Engineer: How does this 93-residue minibinder sit on its target, large ribosomal subunit protein uL18 from an unclassified member of the Parcubacteria group?

Target: MSDIFEQKRISKQKRANRTRAKIFGTSERPRLCVFRSNKHLYVQIINDQIQKTLVSASDLDLKKKVVGVEAAKSVGKIAAEKAIAVKIESVVFDRGGYEYHGRVKAAAEGAREGGLKF

Starting design: DEEELDEELKELAEKLFEALKEKYAEELLESGHMNIDGSVRLPNGLKVYINAFLQYSEEDKEFIAPLNFTYRLDGEYYSVGFVVEEKAEEEEQ

Predicted structure:
């Protein structure tokens, strides 16, 4: 084919949010950590004693299209519900290098609403 | 030097993203997400634990990985997080 052909470009957007924190999750209080991209929020709950991810959640798991703070709150609640289902009741909240407001705060509030203590 | 370590971890995040995407792309396209835990030892001898949450967004046609690195330095425990995103290639369609 010799037509003018607009190649679909492979685009890589590598974004690194460095956070150095002196926070350690245990089996009784795993570490709930938050990751944020421009459009999305992600949560992992990690047992640092055994270096295992116990729970993960993101706004890609939401059945309804919600964005921003509302989506972040829902993700936090889903993470908490998954954690409760596997007998995790208490966590250490790791906001990373993010400020405690907006989506990060909403995720924490959602996690508390879902039953996690921290 | 903390800045040198941050750059090494950023490069590691990018390399891991590419490797994990290549290794697990088919499973990821079916399941939408997966967790991968592991560890590596950096050239300077530091052991780094990895907790990756690998995802594919069908709506945005992107591979995404939040990556958590954990390590111990001078008796203190640290964690560093990265989010790596990449548009999926569609040239074969």
């Amino acid at each position: 084919m010799s037509d003018i052909f607009e190649q679909k470009r492979i685009s890589k957007q590598k974004r690194a949010n460095r956070t150095r924190a002196k926070i350690f999750g245990t089996s009784e209080r795993p570490r709930l950590c938050v990751f944020r991209s421009n459009k999305h929020l992600y949560v992992q709950i990690i047992n640092d004693q055994i270096q295992k991810t116990l729970v993960s959640a993101s706004d890609l798991d939401l059945k309804k299209k919600v964005v921003g703070v509302e989506a972040a709150k829902s993700v936090g609640k889903i993470a908490a519900e998954k954690a409760i289902a596997v007998k995790i009741e208490s966590v250490v909240f790791d906001r990373g290098g993010y400020e405690y407001h907006g989506r990060v705060k909403a995720a924490a509030e959602g996690a508390r609403e879902g039953g996690l203590k921290f | 030097d903390e800045e040198e370590l941050d750059e090494e971890l950023k490069e590691l995040a990018e390399k891991l993203f590419e490797a994990l995407k290549e290794k697990y792309a088919e499973e990821l396209l079916e399941s939408g997400h997966m967790n991968i835990d592991g560890s590596v030892r950096l050239p300077n001898g530091l052991k780094v634990y990895i907790n990756a949450f690998l995802q594919y967004s069908e709506e945005d046609k992107e591979f995404i990985a939040p990556l958590n690195f954990t390590y111990r330095l001078d008796g203190e425990y640290y964690s560093v997080g990265f989010v790596v995103e990449e548009k999926a290639e569609e040239e074969e369609q």

Analyst: It lays a four-stranded sheet against the target. Binder Asn35, Asp37 and Asn51 gather around target Thr53, while binder Ile64, Pro66 and Asn68 cover target Tyr42, Phe35 and Ile46. The fourth strand makes backbone hydrogen bonds to the target's basic N-terminal segment, which also forms salt bridges with the binder's first helix. All structures and outcomes here come from computation, not from experiment.

Engineer: Each step changes the binder and is compared with the working design, the best so far. What does Asp60 to Glu do?

Analyst: The ranking is essentially unchanged. This loop residue hydrogen bonds to target His40 either way. The longer Glu also rests against that ring, without evident benefit, so Asp stays.

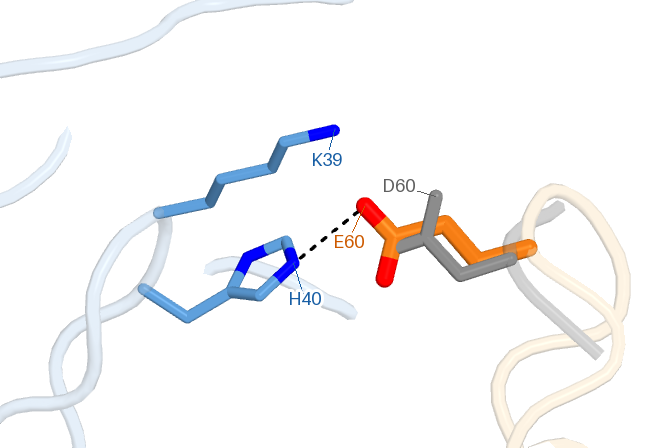
Asp60 to Glu beside target Lys39 and His40, with the old side chain gray, the new one orange and target residues blue. In every panel, a dashed line is a polar contact in that particular model; the text counts only contacts that most of the models share.

Engineer: What about Asn68 to Asp, in the third strand?

Analyst: Predicted affinity rises, and Asp68 enters the working design. Asn hydrogen bonds to target Arg31. Asp, nearly the same shape, keeps the packing against target Phe35 and Ile46 and forms salt bridges with Arg31 and Arg18. That charge pairing apparently outweighs having the target's Asp94 nearby.

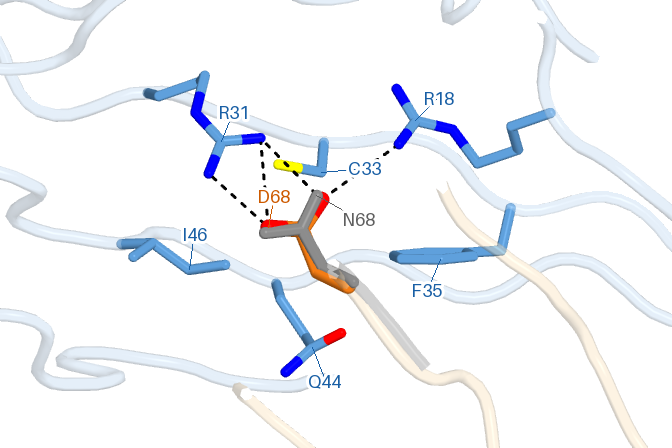
Asn68 to Asp among target Arg18, Arg31, Phe35 and Ile46.

Engineer: And Gly81 to Leu, in the fourth strand?

Analyst: It ranks far worse and is dropped. Gly pairs its backbone with that of target Arg18. Leu lies against target Phe35 instead, the binder shifts, and binder Asn51 loses hydrogen bonds to target Gln44 and Thr53. The strand pairing probably leaves little room for a side chain.

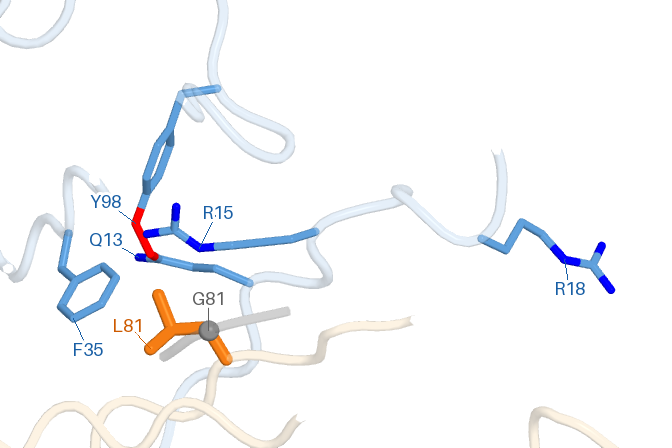
Gly81 to Leu near target Arg15, Arg18 and Phe35.

Engineer: How do Glu14 to Arg, Asn51 to Leu and Phe82 to Glu fare together?

Analyst: The set is computed to be unfavorable and is not kept. In the first helix, Arg14 loses Glu's salt bridge to target Arg15. In the second strand, Leu51 still touches target Ile46 but lacks Asn's hydrogen bonds. Glu82 gives up Phe's packing against target Arg15 and Asn17. The pose moves too, and no single change can be blamed.

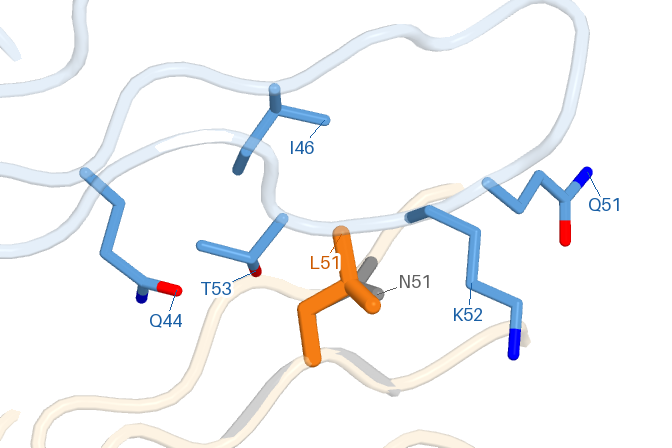
Asn51 to Leu near target Ile46, Gln51 and Thr53, with the old binder laid onto the new pose.

Engineer: What of Lys21 to Asp, Tyr71 to Asp and Val83 to Trp?

Analyst: Predicted affinity falls sharply. The variant cannot be placed reliably, so only the old contacts offer clues. Binder Lys21 sits near the like-charged target Arg9, Tyr71 hydrogen bonds to target Arg20, and Val83 nestles against target Phe35 and Tyr42. Trp may be too bulky there, but this step does not separate the changes.

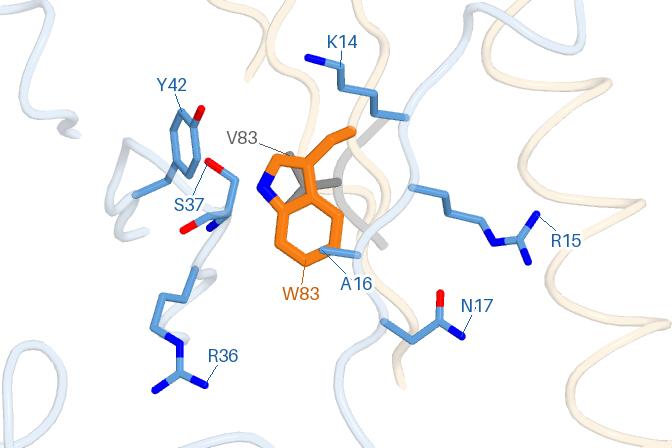
Val83 to Trp near target Ala16 and Tyr42, with the variant laid onto the earlier pose.

Engineer: And Asn51 to Met alone?

Analyst: That ranks far worse, with no dependable bound structure. Asn hydrogen bonds to target Thr53 and the backbone of target Gln51 while touching Ile46. Met is longer and nonpolar, so the likely lesson is that hydrophobic contact cannot replace those bonds.

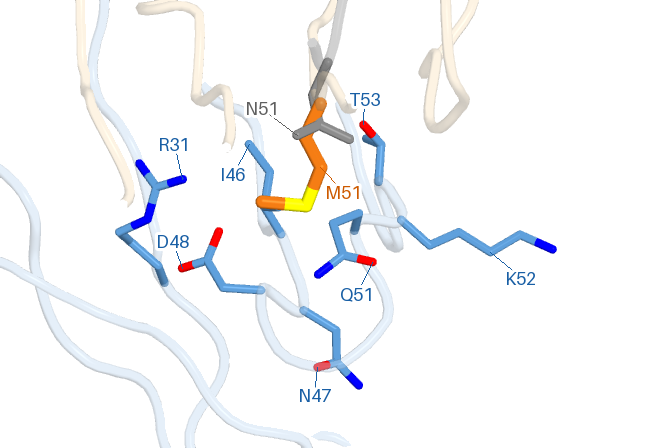
Asn51 to Met near target Ile46, Gln51 and Thr53, with the variant laid onto the earlier pose.

Engineer: What happens with Asp37 to Pro, Phe82 to Ile and Glu85 to Arg?

Analyst: They are computed to be strongly unfavorable, and none is kept. In the first strand, Asp37 hydrogen bonds to the side chain and backbone of target Thr53, whereas Pro, a poor fit for most strands, only grazes target Gln51. In the shifted pose, Ile82 meets target Lys14, and Arg85 keeps the bond to target Ser37 but loses backbone pairing with Lys14. Any of these could contribute.

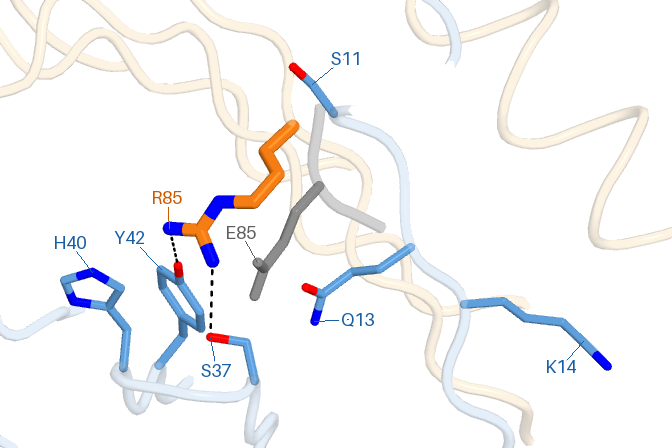
Glu85 to Arg near target Lys14, Ser37 and Tyr42.

Engineer: How about Ser57 to Arg, Phe82 to Ile and Glu90 to Phe?

Analyst: Predicted affinity holds about level, so the working design stands. Arg57 keeps Ser's contact with target Leu60 and adds a hydrogen bond to His40 and a salt bridge to Asp59. However, the pose shifts and Ile82 only brushes target Arg15, so gains and losses may cancel. Binder position 90 has no lasting contact either way.

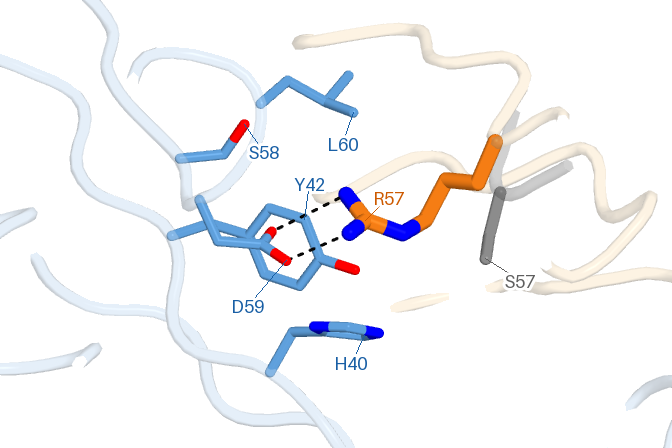
Ser57 to Arg beside target His40, Asp59 and Leu60.

Engineer: What does Glu86 to Asp do?

Analyst: It ranks about the same and is left out. Glu, on the fourth strand, lies against target Gln13, while the shorter Asp just reaches target Lys12. Binder Lys87 gains backbone pairing with that lysine, to no clear advantage.

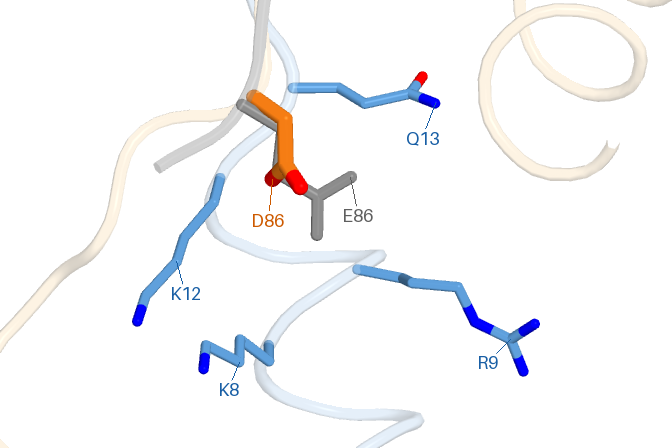
Glu86 to Asp near target Lys12 and Gln13.

Engineer: And Asn51 to Asp, Gly81 to Asp and Glu85 to Met?

Analyst: Predicted affinity falls steeply, and no trustworthy pose emerges. All the old residues make hydrogen bonds: Asn51 around target Thr53, Gly81 to the backbone of target Arg18, and Glu85 to target Ser37 and the Lys14 backbone. Crowding at position 81 would fit the earlier Leu result, but the cause is not isolated.

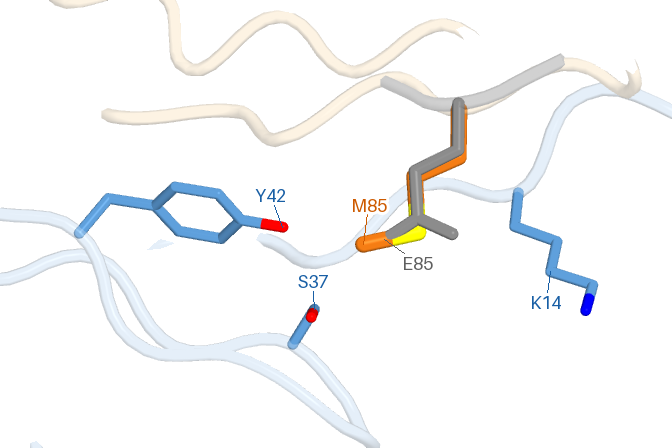
Glu85 to Met near target Lys14, Ser37 and Tyr42, with the variant laid onto the earlier pose.

Engineer: What does Asn51 to Asp do by itself?

Analyst: It ranks worse, so Asn stays. Asp still bonds to target Thr53 but loses the bond to the target Gln51 backbone, and neighboring binder Asp37 loses its own bonds to Thr53. Asn's amide can donate a hydrogen bond, which the side chains of Asp, Met and Leu cannot, and that may explain the preference. The milder penalty also suggests that the other changes contributed in the previous step.

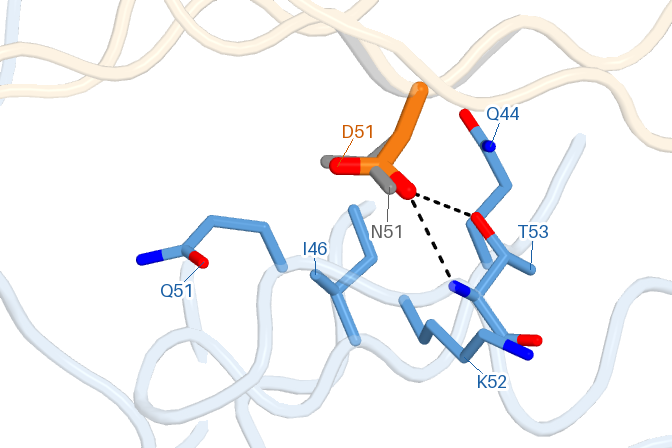
Asn51 to Asp among target Gln44, Ile46, Gln51 and Thr53.

Engineer: How does Asp60 to Ser fare?

Analyst: It is computed to be roughly neutral and is not adopted. Ser gives up both the hydrogen bond to target His40 and the salt bridge that Asp now makes with target Lys39. These loop contacts seem to be worth little, perhaps because water competes for them.

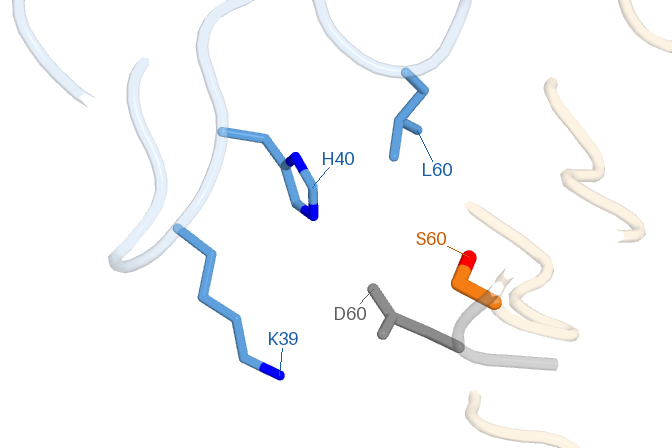
Asp60 to Ser near target Lys39, His40 and Leu60.

Engineer: And Pro66 to Val, in the third strand?

Analyst: This ranks better, and Val66 joins Asp68 in the working design. Both Pro and Val sit against target Phe35 and Tyr42, so the local contacts do not explain the gain. Val may simply suit a strand better, being beta-branched and having a backbone NH. The pose also shifts: binder Asp6 trades target Arg20 for Lys14, binder Glu18 pairs with target Lys8, and Asp68 loses its bridge to target Arg18.

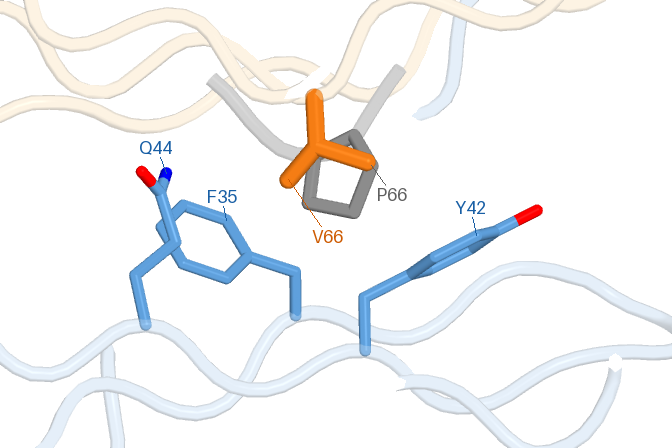
Pro66 to Val beside target Phe35, Tyr42 and Gln44.

Engineer: What about Lys10 to Glu, in the first helix?

Analyst: Predicted affinity hardly moves, and Lys stays. It only skims target Ile10, and Glu finds no steady partner, while binder Glu85 loses a salt bridge to target Arg9. Extra negative charge alone does not appear to help, even near this basic segment.

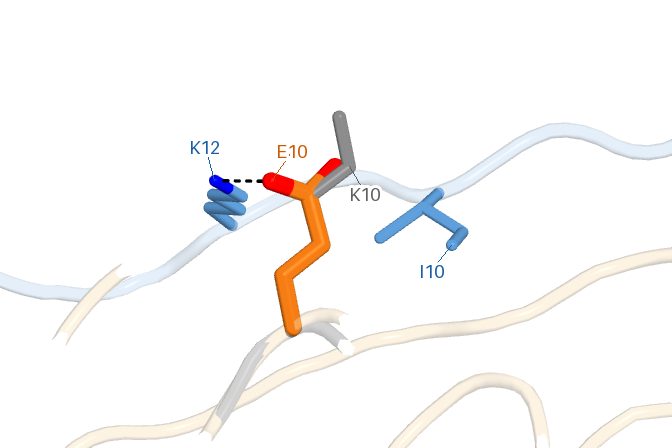
Lys10 to Glu near target Ile10 and Lys12.

Engineer: And Val84 to Ile?

Analyst: The two rank about equally, so Val remains. Either fourth-strand side chain leans on target Ile10, and the extra carbon finds no new partner.

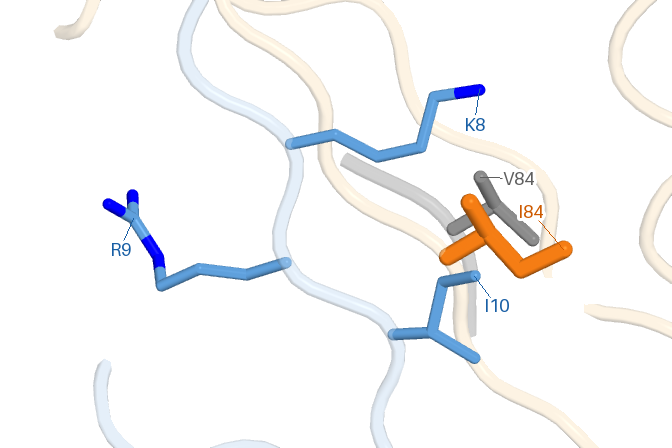
Val84 to Ile beside target Lys8, Arg9 and Ile10.

Engineer: What does Gln55 to Leu do, in the second strand?

Analyst: It is computed to make little difference, and the working design stands. Gln hydrogen bonds to target Ser58 and Asp61 and touches Leu60. Leu loses those bonds but contacts both target Tyr42 and Leu60, apparently an even trade of polar for hydrophobic contact.

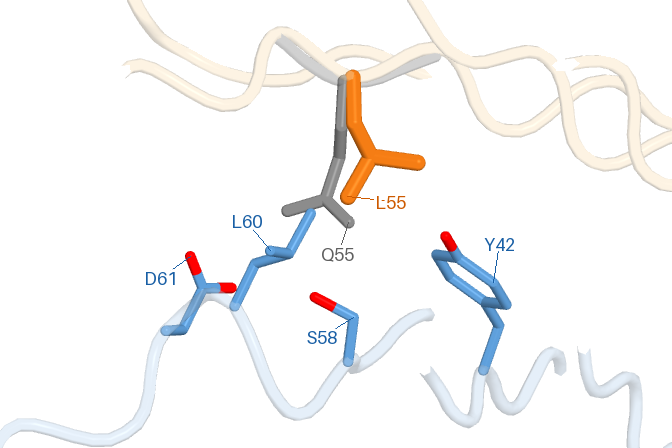
Gln55 to Leu among target Tyr42, Ser58, Leu60 and Asp61.

Engineer: How do Phe53 to Thr, Gln55 to Leu and Asp60 to Glu fare together?

Analyst: Predicted affinity rises, and all three are carried forward. Binder Phe53, in the second strand, spreads over target Gln44 and Ser56 through Ser58. The smaller Thr keeps contact with Ser56 and hydrogen bonds to Gln44, which also gains a backbone hydrogen bond with binder Val66. Leu55 again meets target Tyr42 and Leu60, and Glu60 meets target His40. Those two changes are about neutral singly, Glu60 on the starting design, which points toward the Thr. It never appears alone, though, so the gain belongs to the combination.

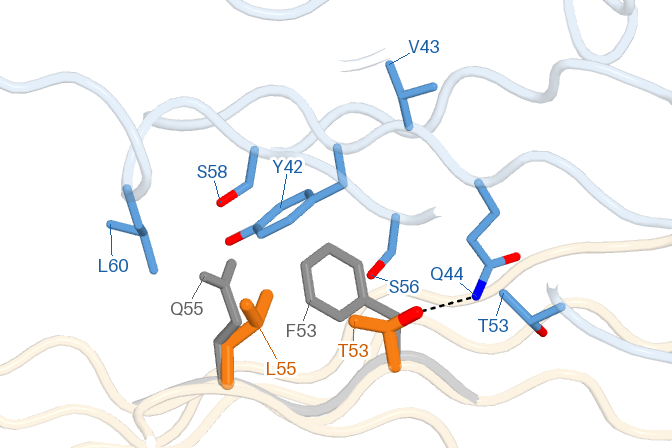
Phe53 to Thr and Gln55 to Leu near target Tyr42, Gln44, Ser56 and Leu60.

Engineer: Which design comes out best overall?

Analyst: The one carrying Phe53 to Thr, Gln55 to Leu, Asp60 to Glu, Pro66 to Val and Asn68 to Asp. It ranks far better than the start, and its interface is predicted with confidence.

Final design: DEEELDEELKELAEKLFEALKEKYAEELLESGHMNIDGSVRLPNGLKVYINATLLYSEEEKEFIAVLDFTYRLDGEYYSVGFVVEEKAEEEEQ

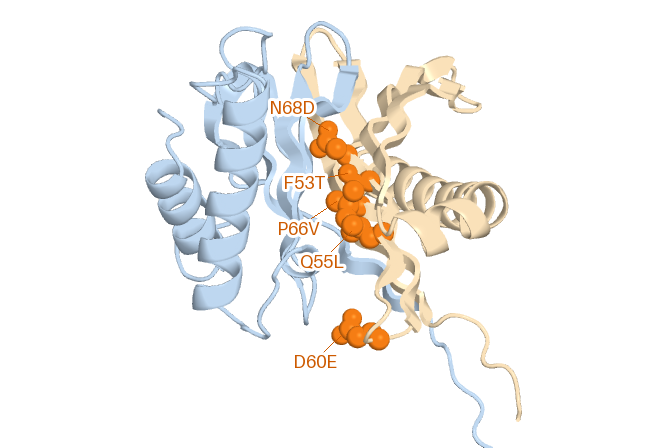
The whole final complex, with the target pale blue, the binder pale orange and side chains that differ from the start as orange spheres.

Engineer: So what does this target want from a binder?

Analyst: The predictions favor a sheet with compact side chains matched to each patch. That means Asp at binder position 68 facing target Arg31, and Val at 66 against target Phe35 and Tyr42. Around target Thr53, they favor Asn at binder position 51, with binder Asp37 sharing the hydrogen bonding. Thr53, Leu55 and Glu60 on the binder are favored as a group, offering polar partners to target Gln44 and His40 and a hydrophobic one to Tyr42 and Leu60. The fourth strand pairs with the target's N-terminal backbone, though its exact partners vary between models, and Gly is preferred at 81.

They argue against bulk at binder position 81 and against a nonpolar or acidic residue at 51. Pro37 and Trp83 are suspect, but appear only within unfavorable combinations. The single changes at binder positions 10, 60, 84 and 86 leave predicted affinity about where it is.